Mutating a nanobody against the phosphatase SixA

The starting design is a 121-residue nanobody that lies across loops and a helix end of its target, the phosphohistidine phosphatase SixA from Rhodobacterales. All structures and outcomes here are computed predictions, not assay results.

Target: MTLRLILMRHAKSGWDDPSLSDHERPLNKRGRQSATALGVWLRREGYFPDLVLCSDAVRTRETLDRLNLETEARVLSALYLAPPGILLQHLHQSEQMPTVLMIAHNPGIAAFAAAMIAAPGDTDFRRYPTGATSVIDLPIADWERAKTGNGSLADFIIPRQLI

Starting design: QVQLVESGGGLVQAGGSLRLSCAASGFTLKTNPMRWYRQAPGKEREWVAAIYSRNGQTYYADSVKGRFTISRDNAKNTVYLQMNSLKPEDTAVYYCNVNVQISPGKWKVYWGQGTQVTVSA

Structure prediction before any mutation:
Amino acid sequence: MTLRLILMRHAKSGWDDPSLSDHERPLNKRGRQSATALGVWLRREGYFPDLVLCSDAVRTRETLDRLNLETEARVLSALYLAPPGILLQHLHQSEQMPTVLMIAHNPGIAAFAAAMIAAPGDTDFRRYPTGATSVIDLPIADWERAKTGNGSLADFIIPRQLI
Amino acid sequence: QVQLVESGGGLVQAGGSLRLSCAASGFTLKTNPMRWYRQAPGKEREWVAAIYSRNGQTYYADSVKGRFTISRDNAKNTVYLQMNSLKPEDTAVYYCNVNVQISPGKWKVYWGQGTQVTVSA
Repeated sequence: MTLRLILMRHAKSGWDDPSLSDHERPLNKRGRQSATALGVWLRREGYFPDLVLCSDAVRTRETLDRLNLETEARVLSALYLAPPGILLQHLHQSEQMPTVLMIAHNPGIAAFAAAMIAAPGDTDFRRYPTGATSVIDLPIADWERAKTGNGSLADFIIPRQLI
Repeated sequence: QVQLVESGGGLVQAGGSLRLSCAASGFTLKTNPMRWYRQAPGKEREWVAAIYSRNGQTYYADSVKGRFTISRDNAKNTVYLQMNSLKPEDTAVYYCNVNVQISPGKWKVYWGQGTQVTVSA
């Protein structure tokens, strides 16, 4: 059996309003365009999340909204700037959802993506720019068995390749 | 009591056509995305086509684009997959699935039992 993990870094955010905290920073214009394009890409490739685990920051929530998904989403404060161990902990709680999308932040999500696959990716994969998205197949029957080093990278995209 | 029942599979010669149906009960298709998958012997299940609930937008895998058409009849609570110009590599068990909102904020994925399509050379 194979479960699918999709790891997405939020789209590009702005610094236009200095009164906002980091948690409150919204997507900028390019980020909104990128998130919309990522949603189209997910649908065109047949990568349909059955569950979304999303950080509660404004930029991750706006990324999620722009993806235009018709599926369950859980907005979790614990994923804000979370390290890989916390991301894995929440992934383990994904029940019987065949495809899970996580939307979170660097450096944690980049480190998590790298840890989940056996072979290192190219320069773009290692850098994991805003909107970077990995599709990882895990040879497991349930999420409680997810562990590092077990996954195969099925696809990888960055917004520059879409817009 | 959500159920999906596929039908319309069978044996057909290459170049032929088949129309698959996925009859749904226990929920309303209008509000839920529906997808077709297929699984050939010894291969992983692969996505074929999808139709989105609200705007009816359709998407297709590259291998079937231009040959297969997904459609929905809300009055009959049924999704269809029209398969034209069939090739031996289209031979597989075809499954429909749906992501159903079972209560506010809670979703579950359901699969049909599958219907066999065999395309002879």

Numbering is sequential along each chain, not by an antibody scheme. Binder residues Arg35, Trp47, Ala50 and Tyr52 surround target Phe48, and Arg35 also forms a salt bridge with target Asp50. In CDR2, Ser53 and Arg54 bond to target Glu70, while Tyr59 rests on the target's helical Arg43 and Arg44. In CDR3, Asn99 hydrogen-bonds to target Thr71, and Trp107 lies along target Glu70 through Glu72.

Trial 1. For the Gln101 to Lys variant, we'd expect binding to be much weaker than the starting design's. This CDR3 glutamine has no consistent target contact, yet with lysine the binder cannot be placed reliably. The contacts do not explain the loss, and the mutation is dropped.

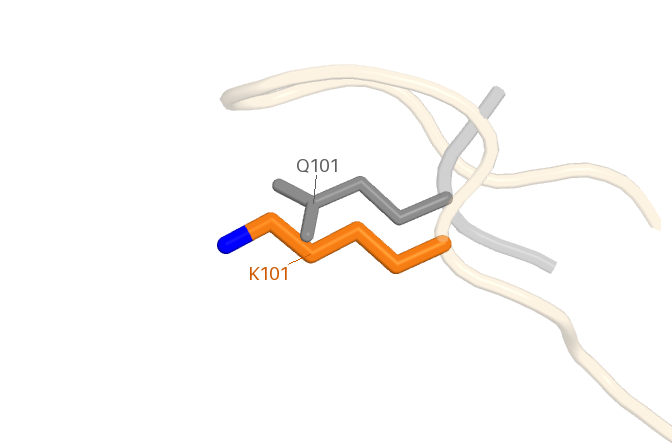
Gln101 to Lys, with the old side chain gray and the new orange; target residues, blue in close-ups, are too distant to appear. In every panel, a dashed line is a polar contact in that particular model; the text counts only contacts that most of the models share.

Trial 2. If the binder undergoes Tyr52 to Phe and Ser53 to Asp, its complex is predicted to form less readily. Tyr52, which touches target Arg43, Phe48 and Glu70, loses its hydroxyl, and an acid replaces the serine bonded to Glu70. Repulsion is plausible, but no dependable pose emerges to separate the effects. Neither mutation is kept.

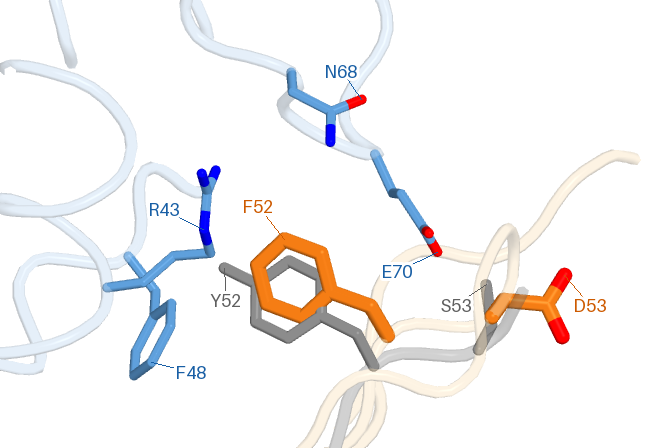
Tyr52 to Phe and Ser53 to Asp, with target Arg43, Phe48, Asn68 and Glu70.

Trial 3. With Pro33 to Leu, Gly56 to Asp and Gly105 to Asp, predicted engagement with the target intensifies greatly. In CDR1, proline touches target Glu70, whereas leucine meets target Phe48, a natural hydrophobic partner. Asp56 has no lasting contact, and Asp105 only grazes target Glu72.

Elsewhere, Asn99 gains a hydrogen bond to the target's Asp50 backbone, Lys106 a salt bridge to target Glu95, and Val109 a contact with target Pro98, while Ser53 loses its backbone bond to target Glu70. No single mutation can be credited, and all three enter the running best.

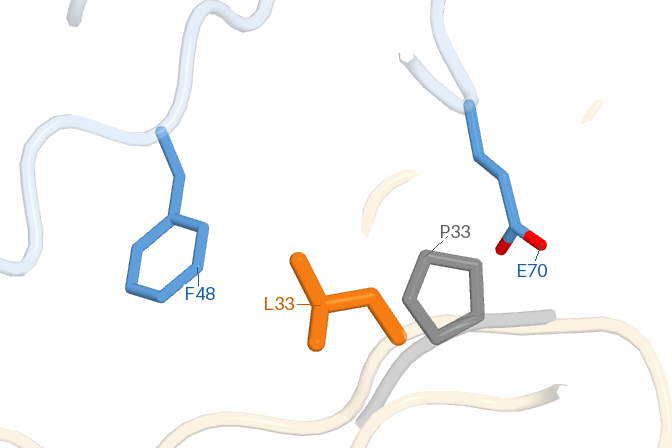
Pro33 to Leu, with target Phe48 and Glu70.

Trial 4. The variant with Leu33 to Thr and Asn99 to Arg shows sharply reduced predicted binding. Threonine offers target Phe48 less hydrophobic surface, and arginine may be too long to keep asparagine's bonds to target Asp50 and Thr71. The pose is uncertain, and both are discarded.

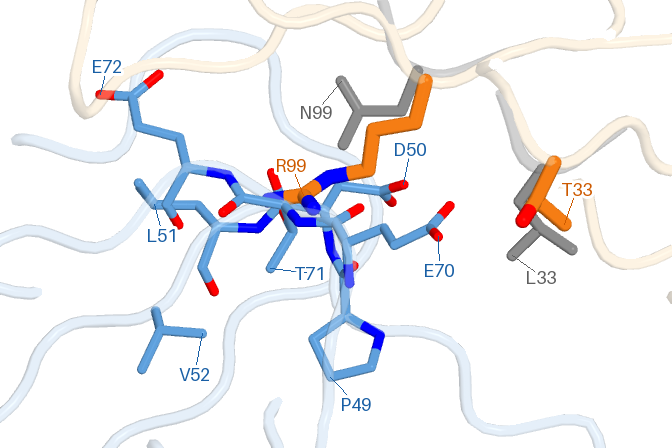
Leu33 to Thr and Asn99 to Arg laid onto the earlier pose, near target Asp50, Glu70 and Thr71.

Trial 5. Our calculations indicate that Ser53 to Asp with Asp105 to Asn strongly disfavors complex formation. Asn105 gains a hydrogen bond to the backbone of target Ala73, but Asp53 trades a hydrogen bond for a negative charge beside target Glu70. Repulsion probably outweighs the gain, and the running best stands.

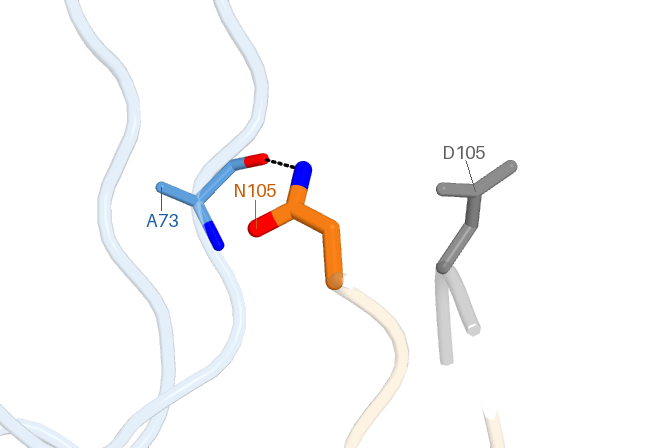
Asp105 to Asn, with target Ala73.

Trial 6. For the variant with Arg35 to Asp and Ser53 to Phe, we'd expect binding to be much weaker than the running best's. Aspartate cannot replace arginine's salt bridge to target Asp50, and phenylalanine lacks a hydroxyl for target Glu70. Either could explain the lack of a convincing pose, and both are dropped.

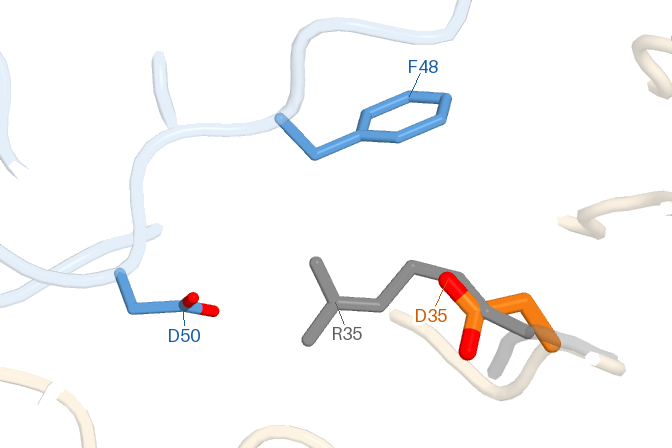
Arg35 to Asp laid onto the earlier pose, with target Phe48 and Asp50.

Trial 7. If the binder undergoes Lys106 to Leu, its complex is predicted to form far less readily. The CDR3 lysine pairs with target Glu95, despite the positive target Arg74 nearby, whereas leucine merely brushes target Glu72. A new bond from Arg35 to the target's Phe48 backbone does not compensate. This lone mutation suggests that the salt bridge matters, and lysine stays.

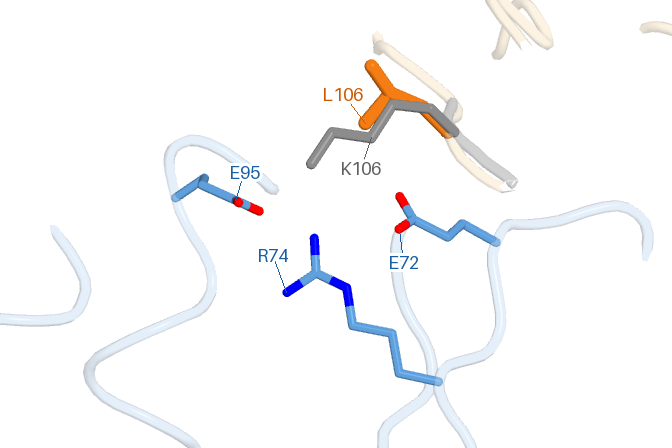
Lys106 to Leu, with target Glu72, Arg74 and Glu95.

Trial 8. The Arg54 to Leu variant's modelled engagement remains roughly steady. Arginine hydrogen-bonds to target Asn68 and forms a salt bridge with target Glu70, while leucine makes no regular contact. Perhaps those bonds only just repay the cost of shedding water. With no clear gain, arginine is retained.

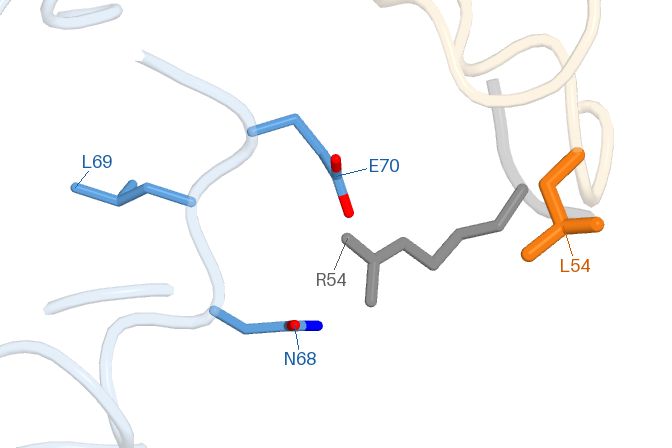
Arg54 to Leu, with target Asn68, Leu69 and Glu70.

Trial 9. The variant with Arg35 to Phe and Val109 to Phe shows greatly reduced predicted binding. Target Asp50 loses its charged partner, and a ring may crowd the space where valine meets target Asp50 and Pro98. No reliable pose is found, and neither mutation is kept.

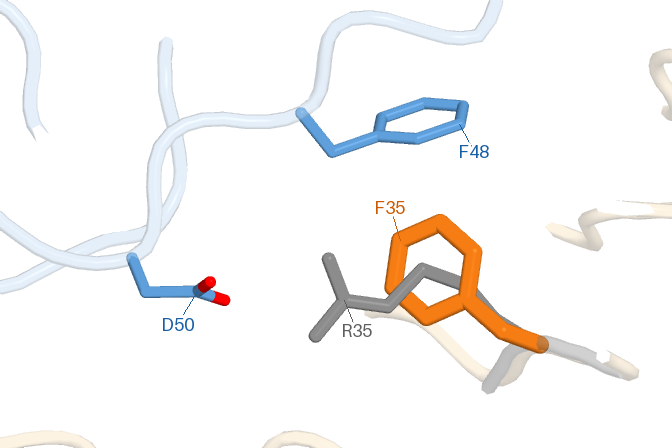
Arg35 to Phe laid onto the earlier pose, with target Phe48 and Asp50.

Trial 10. Our calculations indicate that Leu33 to Phe with Asp105 to Gln strongly disfavors complex formation. Phe33 reaches target Glu70 as well as Phe48, and Gln105 skims target Glu72 and Ala73. However, both Asn99 hydrogen bonds and the Lys106 salt bridge disappear, suggesting that one or both mutations displace CDR3. The pair is rejected.

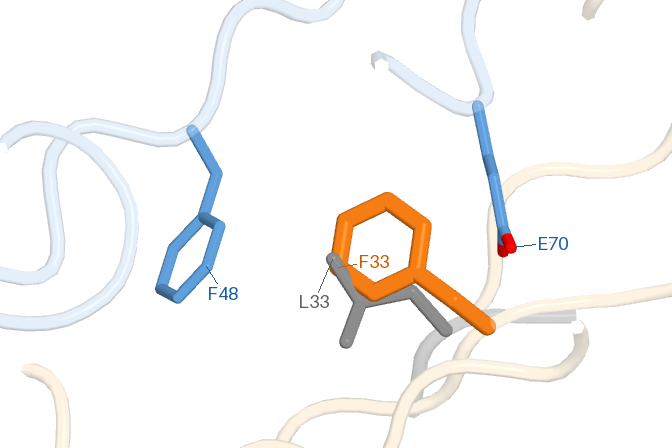
Leu33 to Phe, with target Phe48 and Glu70.

Trial 11. For the variant with Leu33 to Phe, Tyr59 to Ile and Asp105 to His, we'd expect much weaker binding. The side chain facing target Phe48 grows, the ring against target Arg43 and Arg44 is removed, and CDR3 loses a negative charge. The pose is unresolved and the causes cannot be separated. The running best is unchanged.

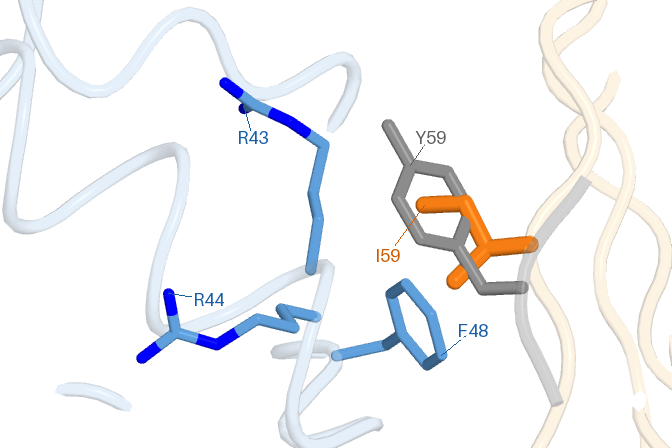
Tyr59 to Ile, with target Arg43, Arg44 and Phe48.

Trial 12. If the binder undergoes Arg35 to Ser, Ser53 to Gln and Tyr59 to Ile, its complex is predicted to form far less readily. Serine offers target Asp50 no charge, glutamine may overshoot target Glu70, and isoleucine lacks a flat face for the target's arginines. No trustworthy pose confirms these inferences, and all three are dropped.

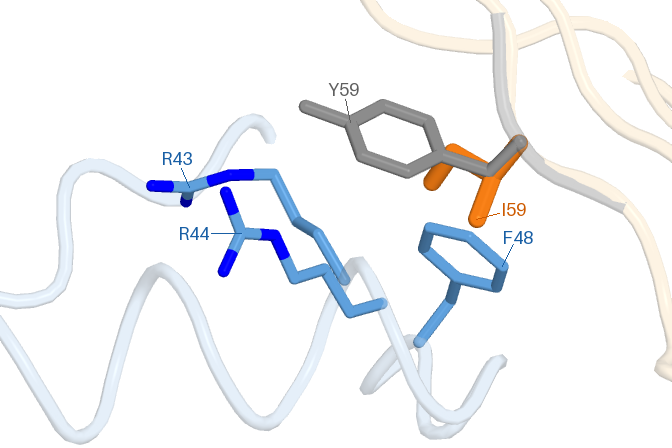
Tyr59 to Ile laid onto the earlier pose, with target Arg43, Arg44 and Phe48.

Trial 13. The Tyr52 to Leu variant's predicted engagement intensifies. Tyrosine touches target Arg43 and Glu70 and bonds to the target's Asn68 backbone, whereas leucine keeps only the Arg43 contact. Lost contacts do not explain a gain, though a smaller side chain may let CDR2 settle more comfortably. Leu52 joins the running best.

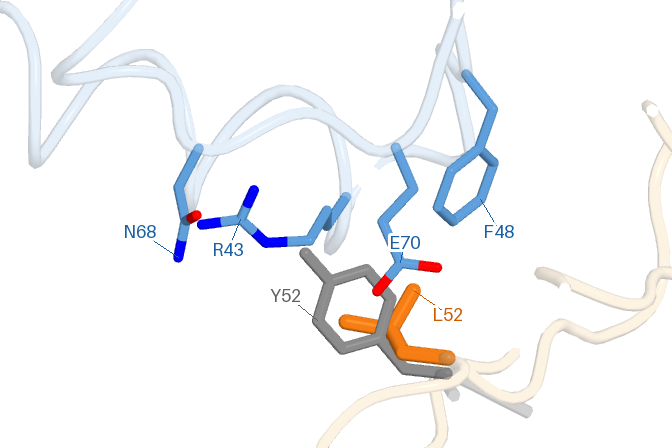
Tyr52 to Leu, with target Arg43, Phe48, Asn68 and Glu70.

Trial 14. The variant with Leu52 to Tyr and Asn99 to Glu shows sharply reduced predicted binding. Restoring tyrosine undoes the last gain, but the earlier Tyr52 design has a defined pose and this one does not, which implicates Glu99. Glutamate cannot donate hydrogen bonds as asparagine does, and target Asp50 may repel it. Both are discarded.

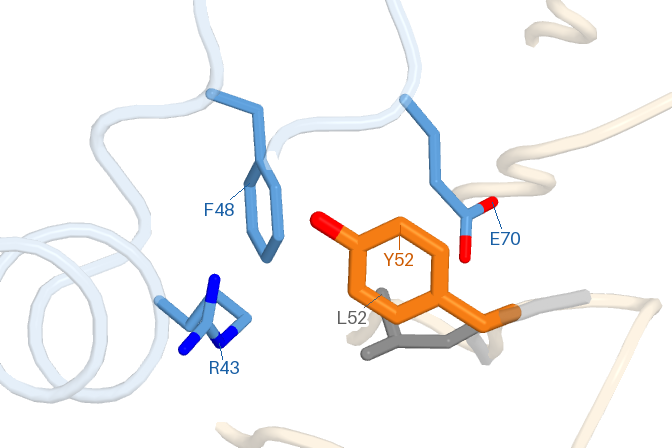
Leu52 to Tyr laid onto the earlier pose, with target Arg43, Phe48 and Glu70.

Trial 15. Our calculations indicate that Arg54 to Ser, Asn99 to Glu and Trp107 to Met together strongly disfavor complex formation. The original residues all hold the target loop around Thr71, and without them the pose changes. Glu99 meets target Ser21 and Asp22, Met107 meets target Asp22, Tyr80 and Leu81, and Ser54 has no stable partner. None is carried forward.

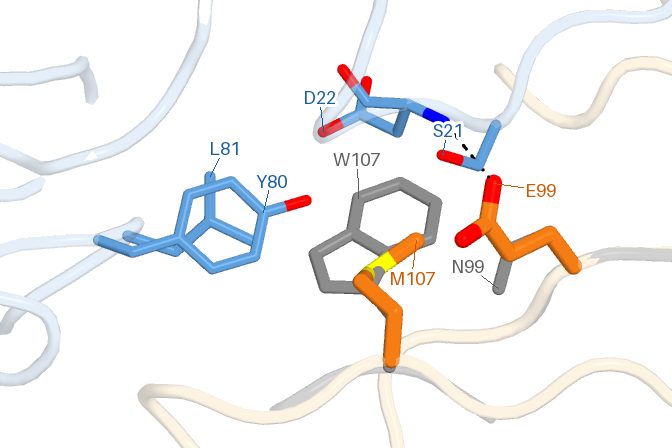
Trp107 to Met and Asn99 to Glu, with the old binder laid onto the new pose beside target Ser21, Asp22, Tyr80 and Leu81.

Trial 16. For the variant with Tyr59 to Arg and Asn99 to Ile, we'd expect binding to be much weaker than the running best's. Arginine would bring positive charge to target Arg43 and Arg44, and isoleucine's side chain cannot hydrogen-bond to target Asp50 or Thr71. Either may account for the uncertain placement, and neither is kept.

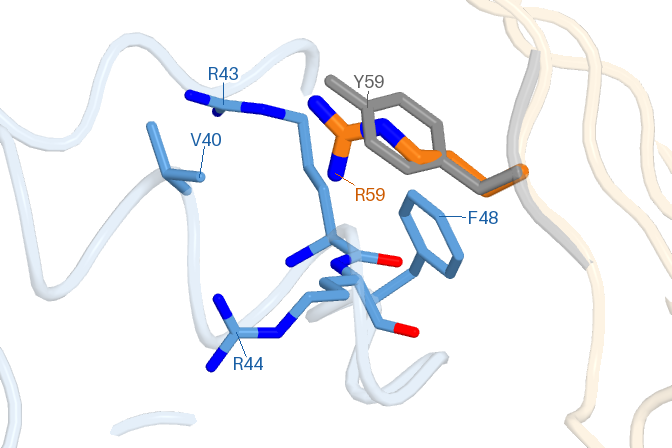
Tyr59 to Arg laid onto the earlier pose, with target Val40, Arg43, Arg44 and Phe48.

Trial 17. If the binder undergoes Ser53 to Gly and Gln101 to Lys, its complex is predicted to form more readily. In the running best, Ser53 bonds to target Glu70 through both side chain and backbone. Glycine keeps the backbone bond and Arg54 adds its own, perhaps because the loop bends more freely. Lys101 has no consistent contact, and its harm in trial 1 may depend on context. Both mutations are kept, with their separate effects unknown.

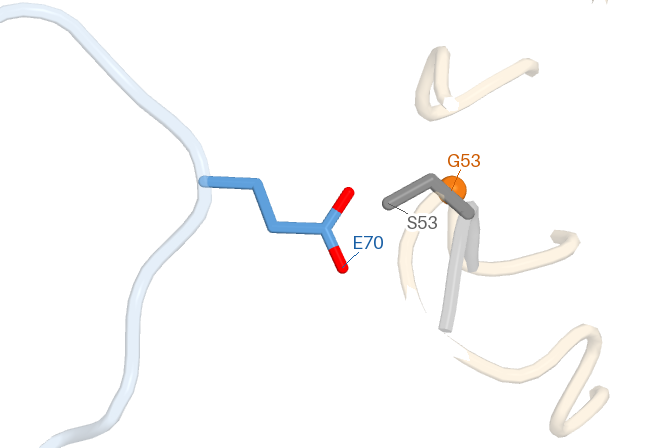
Ser53 to Gly, with target Glu70.

The overall best design carries Leu33, Leu52, Gly53, Asp56, Lys101 and Asp105. It is predicted to bind far better than the start, with a confidently modelled interface.

Final design: QVQLVESGGGLVQAGGSLRLSCAASGFTLKTNLMRWYRQAPGKEREWVAAILGRNDQTYYADSVKGRFTISRDNAKNTVYLQMNSLKPEDTAVYYCNVNVKISPDKWKVYWGQGTQVTVSA

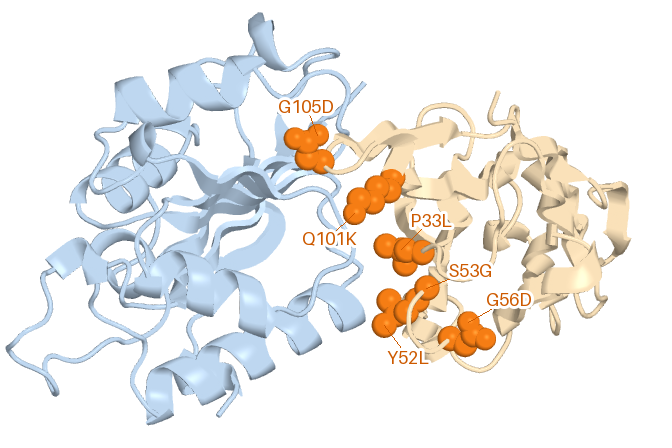
The final complex, with the target pale blue, the binder pale orange and the mutated side chains as orange spheres.

The predictions favor a binder that surrounds target Phe48 with nonpolar surface and pairs charges with nearby acids. Leu33, Trp47 and Ala50 cover the ring, Arg35 meets target Asp50, and Lys106 meets target Glu95. They also favor a small amide at binder position 99, aromatic rings at 59 and 107, leucine over tyrosine at 52, and a very small residue at 53. The evidence is most direct for Lys106, Leu52 and Asn99; the rest comes from combined mutations or contacts alone, and Arg54 appears replaceable. The changes to avoid are acids at binder positions 35, 53 and 99, loss of the charge at 35 or 106, and, more tentatively, positive charge at 59 or bulky rings at 33 and 109.